Client: The target is an ABM domain-containing protein from unclassified Actinomycetota.

Target sequence, possibly a single domain: MPYVLIQHNVAKYAAFEPVFTGDEERRRRLGSKGGKLFRNVADPNNLFALFEWDTVENARKFAESYELREAVQWASDSMPPRATVVDVIMDTDA

Starting nanobody: QVQLVESGGGLVQPGGSLRLSCAASGFTDYIIQMAWFRQAPGKEREGVSWLNSKTGSTTYVDSVKDRFTISRHNANNTVYLQMNMLKPEDTAIYYCAALAKVPEDGLPPLKTYWGQGTQVTVSS

Folding the sequences together gives this model.
Amino acid sequence: MPYVLIQHNVAKYAAFEPVFTGDEERRRRLGSKGGKLFRNVADPNNLFALFEWDTVENARKFAESYELREAVQWASDSMPPRATVVDVIMDTDA
Amino acid sequence: QVQLVESGGGLVQPGGSLRLSCAASGFTDYIIQMAWFRQAPGKEREGVSWLNSKTGSTTYVDSVKDRFTISRHNANNTVYLQMNMLKPEDTAIYYCAALAKVPEDGLPPLKTYWGQGTQVTVSS
Repeated sequence: MPYVLIQHNVAKYAAFEPVFTGDEERRRRLGSKGGKLFRNVADPNNLFALFEWDTVENARKFAESYELREAVQWASDSMPPRATVVDVIMDTDA
Repeated sequence: QVQLVESGGGLVQPGGSLRLSCAASGFTDYIIQMAWFRQAPGKEREGVSWLNSKTGSTTYVDSVKDRFTISRHNANNTVYLQMNMLKPEDTAIYYCAALAKVPEDGLPPLKTYWGQGTQVTVSS
């Protein structure tokens, strides 16, 4: 089961939130099964998103899309986002 | 489509004030956030302030907080940036921008729209 992990820095979270919520329908239609948005507790402008995806092929298309890059640029710092397609190799109870 | 036209730029002394205006036209009902960006010579364009079109909430980068105010008229498609206590480092081309969820075939993507920019120069 593939996931897309996205790391990026934002100028302000409140400017980013409408980008995240506004892209929900597109992510779902492209194959997302949902996800979580995380904040680095040591740097509140450092965000991580983890989305479950239906297939590796669709996950790669999303991760490489022009639309993802444009949407995150709106509230981003000058650094580009990093989007990586990952797979689960181990689950743990601890 | 969304079209944005900025005005109100100019030359001002340090400590002075300017008010920028941005008139939006076209599919403005699809706008979810309005913003001001700026680009100083030799630098990358950076966000300055954002206005959530649905909630009215405002957000500012730290360098302009308490000096700049983003606002809009309730009944029109005009967004303002009131800039007070201007400093030489505020010198830049200021761009009005909109984030919109515009209907398209298949997927309604988020799109960004940009004005042409208005020059603000803070010099003694």

Consultant: All structures and binding outcomes here are computed predictions, not measurements.

Client: Numbering sequentially along each chain, what does L107I/T112I do to the nanobody?

Consultant: Predicted binding is improved, and this mutant becomes the working design. Both substitutions lie in the binder's CDR3 loop. Leu107 touches target Arg29, whereas Ile107 also reaches Arg26 and Leu30. Ile112 keeps threonine's contact with target Trp74 and adds Glu70. Elsewhere, binder Gln33 gains a hydrogen bond to target Trp74 and trades its bond to the backbone of Ala15 for one to Ala14. The isoleucines may suit the nonpolar stems of the target's charged side chains, but neither can be credited alone.

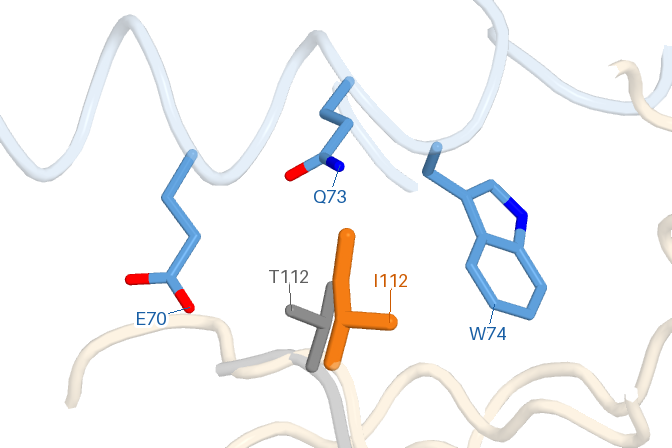
T112I near target Glu70, Gln73 and Trp74, with the old side chain gray, the new one orange and target residues blue. Throughout, dashed lines are the polar contacts of just the one model drawn; the description keeps to bonds found in a majority of the models.

Client: What about A35P, in CDR1?

Consultant: It is predicted to destabilize the complex severely, so Ala35 stays. Proline touches target Trp74 as alanine does, but binder Trp50 no longer rests against that ring, and binder Gln33 loses target Pro18. Proline restricts the backbone and lacks an amide hydrogen, so it may distort the surface that holds Trp74.

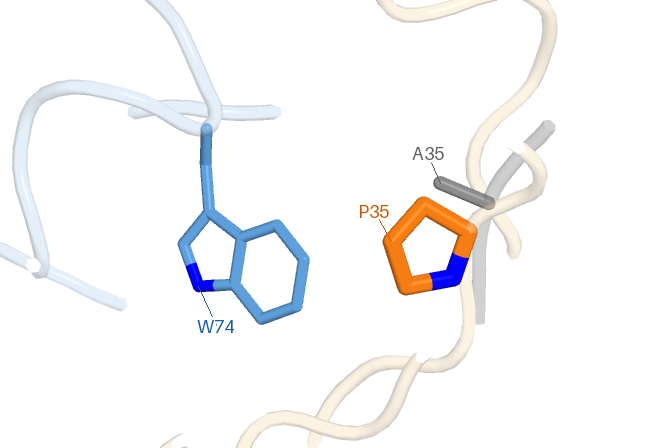
A35P beside target Trp74.

Client: How does W50V fare in CDR2?

Consultant: By the model, this mutant is far less likely to bind. Binder Trp50 lies against target Ala11, Ala15 and Trp74 and hydrogen-bonds to the backbone of Trp74. With valine, the nanobody cannot be placed reliably, leaving no new contacts to interpret. Such a small side chain presumably cannot span the same surface, and it has no hydrogen bond donor.

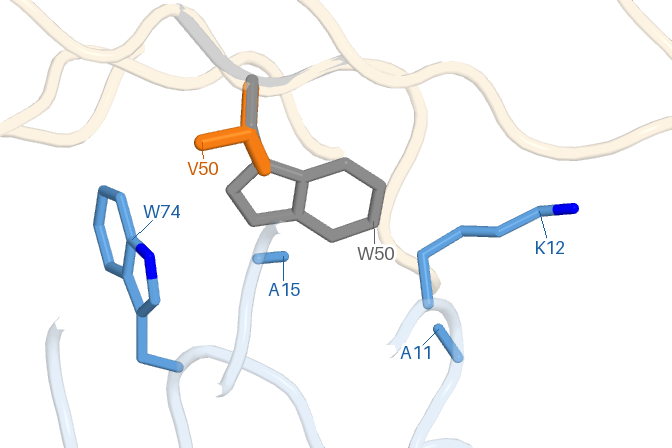
W50V laid onto the earlier design's pose, with target Ala11, Lys12, Ala15 and Trp74.

Client: And W50Y at the same position?

Consultant: Predicted affinity decreases, though less than with valine. Tyrosine retains target Ala15 and Trp74, including the backbone hydrogen bond, but misses Ala11, and binder Gln33 loses target Pro18. An aromatic ring with a donor seems to do part of the job, with the larger indole fitting better. The working design keeps Trp50.

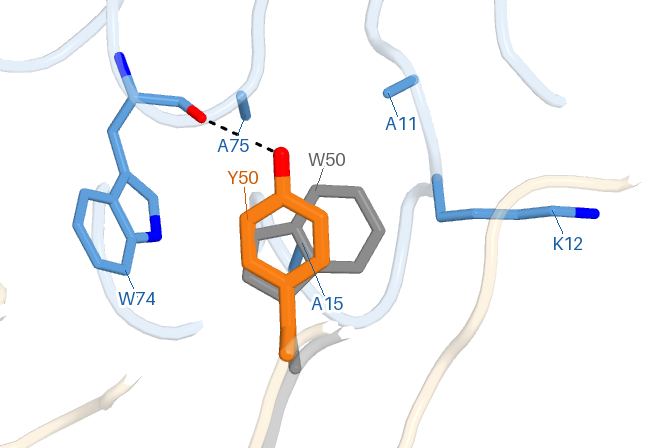
W50Y among target Ala11, Lys12, Ala15, Trp74 and Ala75.

Client: What happens with A97E, at the start of CDR3?

Consultant: Predicted binding is sharply reduced. Binder Ala97 sits against target Trp74, and the glutamate mutant has no dependable bound arrangement. A likely reason is that a space suited to a methyl group cannot take a longer side chain, especially one whose charge is costly to remove from water.

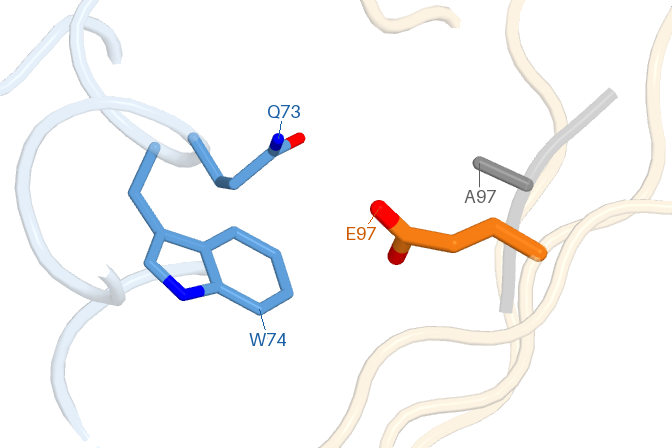
A97E with target Gln73 and Trp74.

Client: Further along CDR3, what does L110K do?

Consultant: It is predicted to destabilize the complex greatly. Binder Leu110 covers a nonpolar patch formed by target Val19, Gly22 and Ala71. Lysine gives that up for a salt bridge to target Asp23, while the backbone of binder Ile112 gains a hydrogen bond to target Glu70. These polar interactions apparently cannot repay the lost hydrophobic contact, so leucine stays.

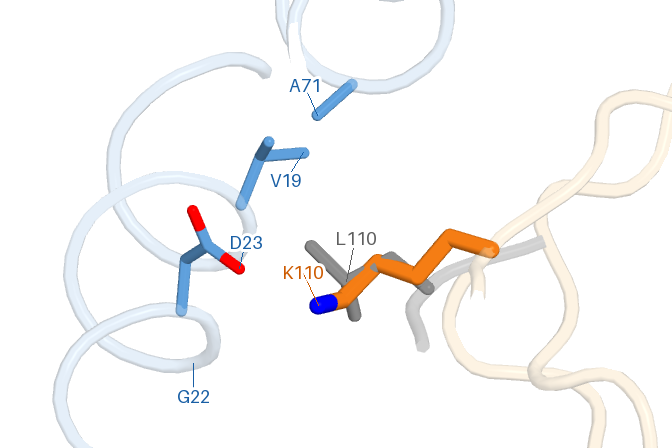
L110K near target Val19, Gly22, Asp23 and Ala71.

Client: How about the CDR3 pair A97G/L99R?

Consultant: Predicted affinity decreases steeply. Without its methyl group, binder position 97 only grazes target Trp74. Arg99 keeps leucine's contact with that ring and adds target Val19, but binder Leu110 loses both Val19 and Ala71. Glycine may leave a gap, or arginine may crowd Leu110, and this mutant cannot separate the two effects.

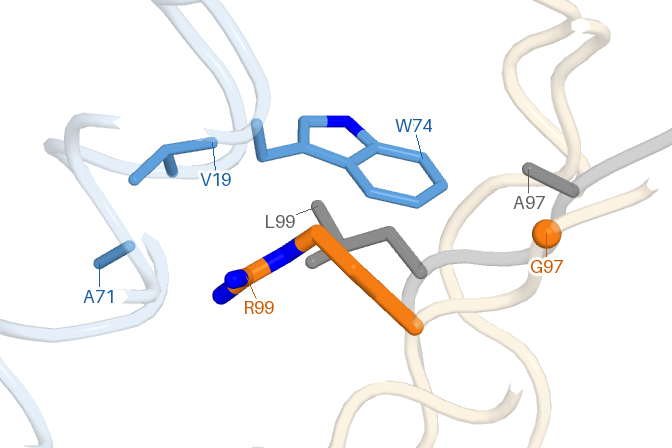
A97G/L99R with target Val19, Ala71 and Trp74.

Client: Between those positions, what does A98P give?

Consultant: A mutant that is much less likely to bind, by the model. Binder Ala98 hardly reaches target Trp74, and proline makes no consistent target contact. The neighbors change more: binder Gln33 and Trp50 lose their hydrogen bonds to Trp74, and binder Ala97 exchanges its packing there for a backbone hydrogen bond. Although binder Trp114 now meets the ring, proline seems to disturb the pocket by reshaping the backbone.

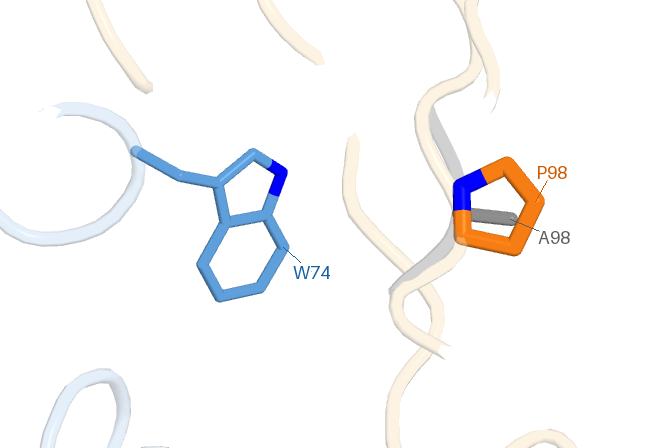
A98P next to target Trp74.

Client: What is the result for M34L/A35W in CDR1?

Consultant: Predicted binding is greatly reduced. In the working design, Met34 merely brushes target Trp74, while Ala35 lies directly against it. The mutant yields no trustworthy placement. I suspect that a bulky residue at 35 fills space the target's tryptophan needs, but a contribution from M34L cannot be excluded.

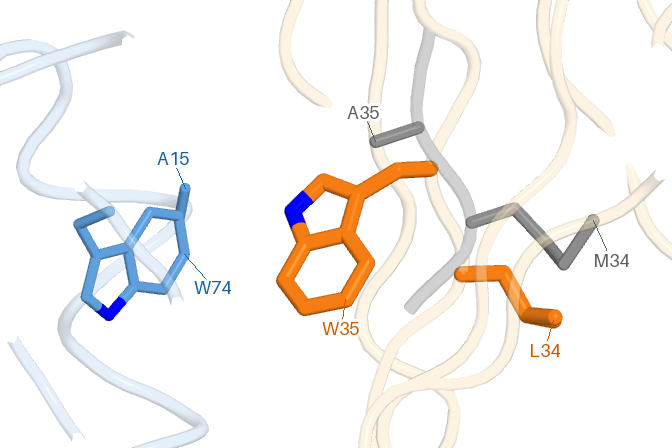
M34L/A35W with target Ala15 and Trp74.

Client: How does L110Y compare with the working design?

Consultant: Predicted affinity decreases. Tyrosine keeps leucine's contacts with target Gly22 and Ala71 but loses Val19. Target Arg26 also shifts its contact from binder Ile107 to Pro109. The flat, longer ring probably matches this patch less well than leucine and nudges the loop.

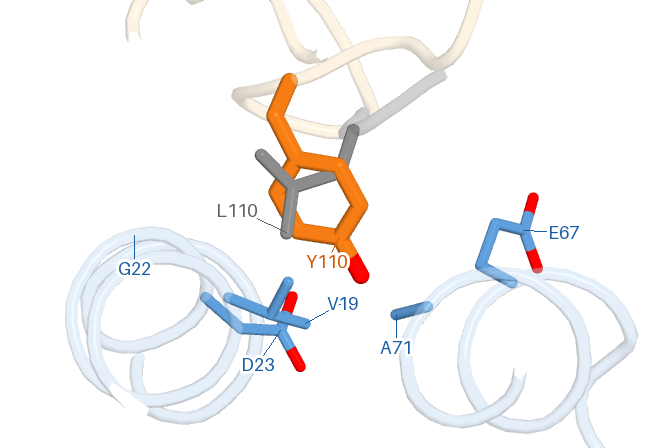
L110Y near target Val19, Gly22, Asp23, Glu67 and Ala71.

Client: What about A98L?

Consultant: Predicted binding is essentially unchanged, and the working design keeps alanine. Leucine is just as marginal to target Trp74, although binder Gln33 picks up target Ala15. The side chain at 98 probably points away from the pocket, where extra bulk matters little.

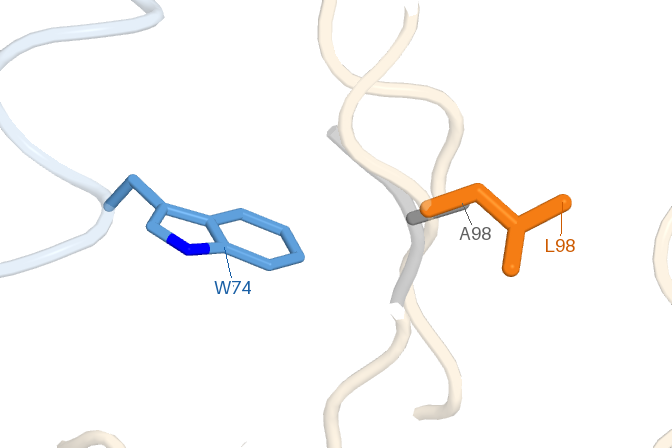
A98L beside target Trp74.

Client: And A98S?

Consultant: By the model, it is about as likely to bind as the working design, so it is not carried forward. Serine, like alanine, only skims target Trp74, and binder Leu110 loses target Ala71 at no evident cost. Tolerance of both leucine and serine supports the idea that proline's problem here is its backbone.

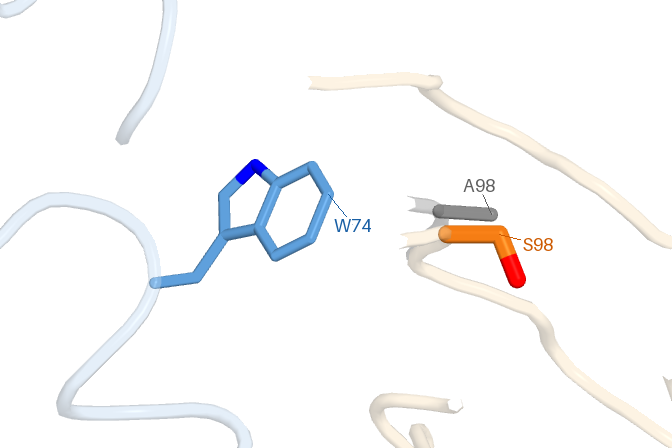
A98S beside target Trp74.

Client: What does P109V do in CDR3?

Consultant: It is predicted to stabilize the complex, and it joins L107I/T112I in the working design. Binder Pro109 has no persistent target contact, and valine only just reaches target Arg26. Binder Gln33 also loses its hydrogen bond to the backbone of target Ala14. These contacts do not explain the gain, though removing proline may let the loop settle more comfortably.

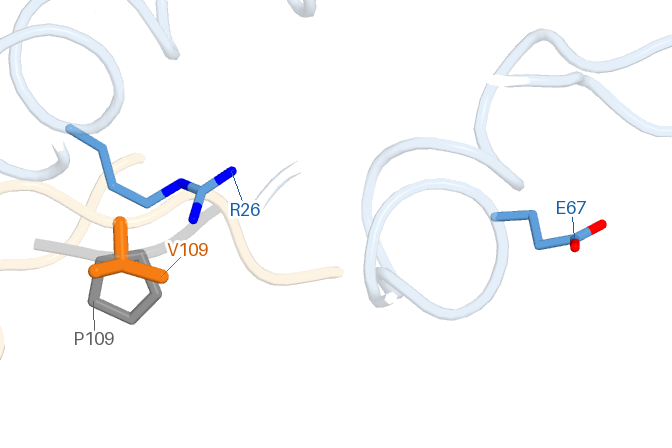
P109V with target Arg26 and Glu67.

Client: On that background, how does I32N fare in CDR1?

Consultant: Predicted binding is reduced, so Ile32 stays. Isoleucine rests on target Pro18, and asparagine keeps that contact while adding a hydrogen bond to its backbone. Binder Lys101 also gains a bond to the backbone of target Gly22. The contacts do not account for the decline, but polar groups must shed water to pair up, so new hydrogen bonds need not bring a net benefit.

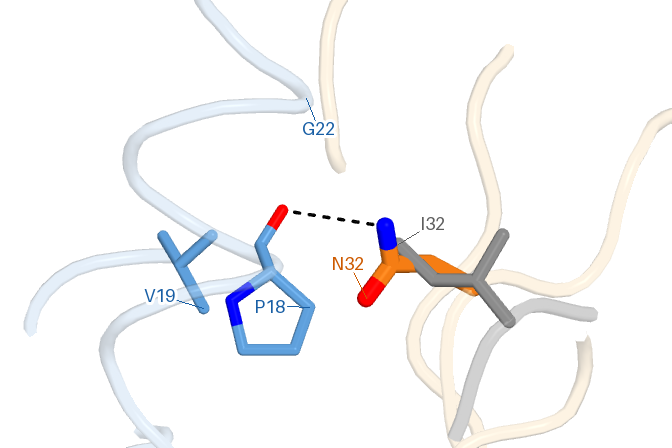
I32N near target Pro18, Val19 and Gly22.

Client: What about M34I?

Consultant: Predicted affinity stays about the same, and methionine is retained. Either side chain has only a glancing contact with target Trp74, and no other contacts change. Binder position 34 appears peripheral to the interface, despite lying between residues that engage the ring.

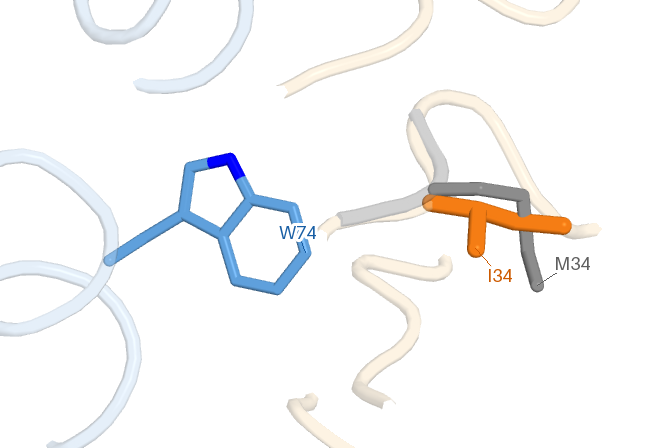
M34I next to target Trp74.

Client: What happens when CDR2 and CDR3 change together in W50N/L99I?

Consultant: The model makes this mutant far less likely to bind. Binder Trp50 and Leu99 both border target Trp74 in the working design, with Trp50 also covering target Ala11 and Ala15. After the substitutions, no reliable complex emerges. That fits a need for a large aromatic residue at 50, although the effect of L99I alone is unknown.

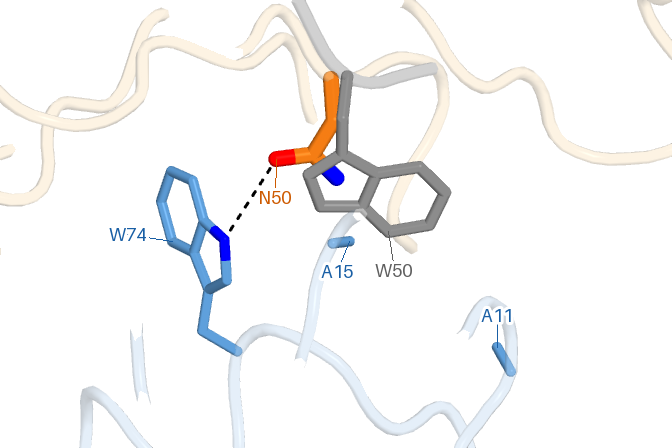
W50N with target Ala11, Ala15 and Trp74.

Client: What does L110K do now that Val109 is present?

Consultant: Predicted binding is again sharply reduced. Here binder Leu110 touches target Val19, Gly22, Asp23 and Ala71, whereas lysine keeps only Val19 and Asp23 and forms no salt bridge. Binder Ile32 also loses target Pro18, and binder Ile112 loses target Ala71. In both backgrounds, a charged side chain seems poorly suited to this largely nonpolar patch.

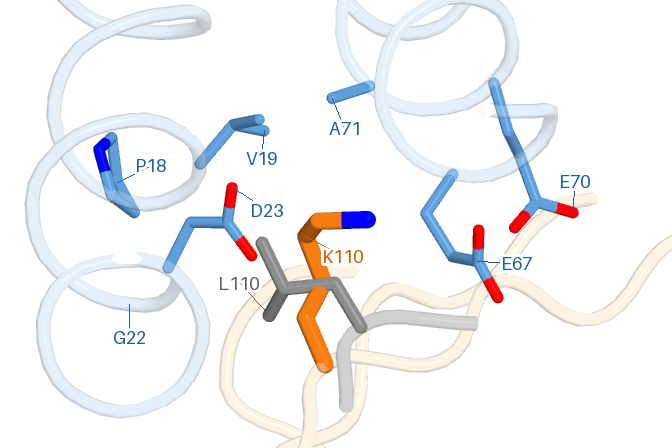
L110K among target Pro18, Val19, Gly22, Asp23, Glu67, Glu70 and Ala71.

Client: And A35T/L110I?

Consultant: The pair is predicted to destabilize the complex strongly. Binder Thr35 still meets target Trp74, but Ile110 retains only target Gly22 from leucine's patch. Binder Gln33 loses its contact with target Pro18 and its hydrogen bond to Trp74. Both new side chains branch close to the backbone, which may be awkward in these spaces, though the blame cannot be assigned to either alone.

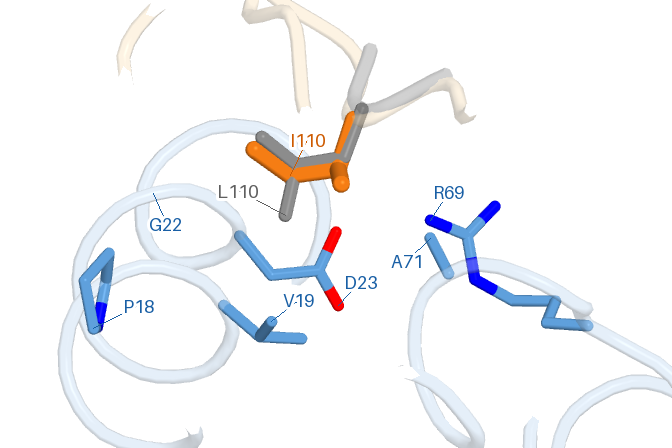
L110I near target Pro18, Val19, Gly22, Asp23, Arg69 and Ala71.

Client: How does P108R fare in CDR3?

Consultant: Predicted affinity increases, and the substitution enters the working design. Binder Pro108 simply lies against target Glu25. Arginine keeps that contact and adds a salt bridge and a hydrogen bond from its own backbone, plausibly because it brings both a positive charge and the amide hydrogen that proline lacks. Nearby, binder Ile107 reaches Glu25, and the backbone of binder Asp105 bonds to target Arg29. These gains appear to outweigh the lost contacts of binder Ile32 with target Pro18 and binder Ile112 with target Ala71.

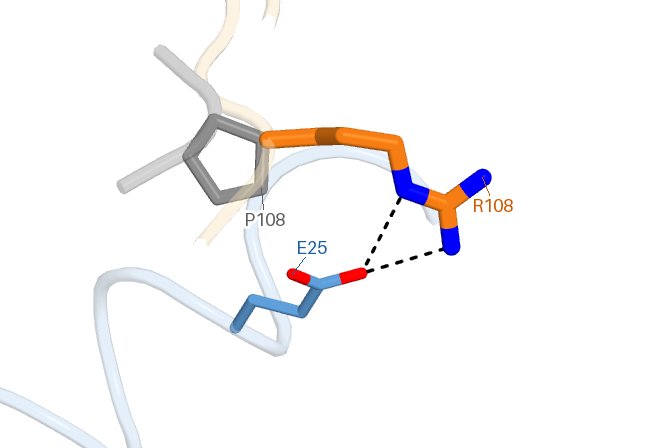
P108R beside target Glu25.

Client: Which design comes out best overall?

Consultant: The one carrying L107I/P108R/P109V/T112I, all in CDR3. By the model, it is far more likely to bind than the starting nanobody, and its interface is predicted with confidence.

Its sequence is: QVQLVESGGGLVQPGGSLRLSCAASGFTDYIIQMAWFRQAPGKEREGVSWLNSKTGSTTYVDSVKDRFTISRHNANNTVYLQMNMLKPEDTAIYYCAALAKVPEDGIRVLKIYWGQGTQVTVSS

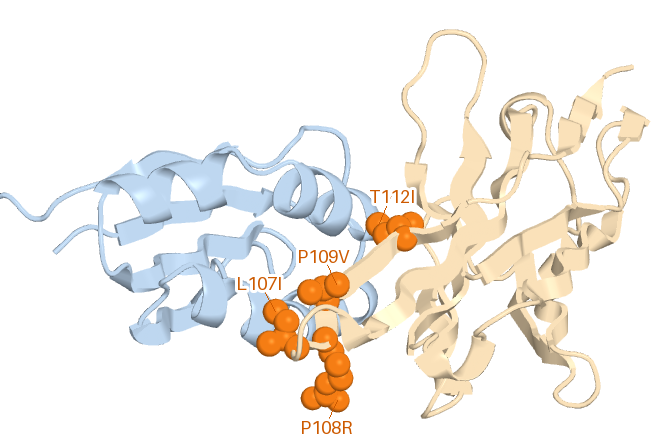
The whole final complex, with the target pale blue, the binder pale orange and side chains that differ from the start as orange spheres.

Client: So what does this target want from a binder?

Consultant: The predictions favor a close-fitting pocket for target Trp74, lined by binder Gln33, Ala35, Phe37, Trp50, Ala97, Leu99 and Ile112. Alanine fares best among the residues tried at 35 and 97. Position 50 favors tryptophan, which offers a broad aromatic face and a hydrogen bond, and Gln33 supplies further hydrogen bonding. Outside the pocket, binder Asp62 pairs with target Lys12, although no mutant tests its importance.

Along the target helix that runs through Val19 and Arg29, the predictions favor leucine at binder position 110 for the nonpolar patch, arginine at 108 opposite target Glu25, and valine over proline at 109. The isoleucines at binder positions 107 and 112 are supported as a pair.

They disfavor proline at binder positions 35 and 98, glutamate at 97, smaller residues at 50, asparagine at 32, and lysine or tyrosine at 110. Isoleucine at 34 and leucine or serine at 98 are tolerated without benefit. A new salt bridge appears to help when it adds to existing packing, as at 108, but not when it replaces hydrophobic contact, as at 110.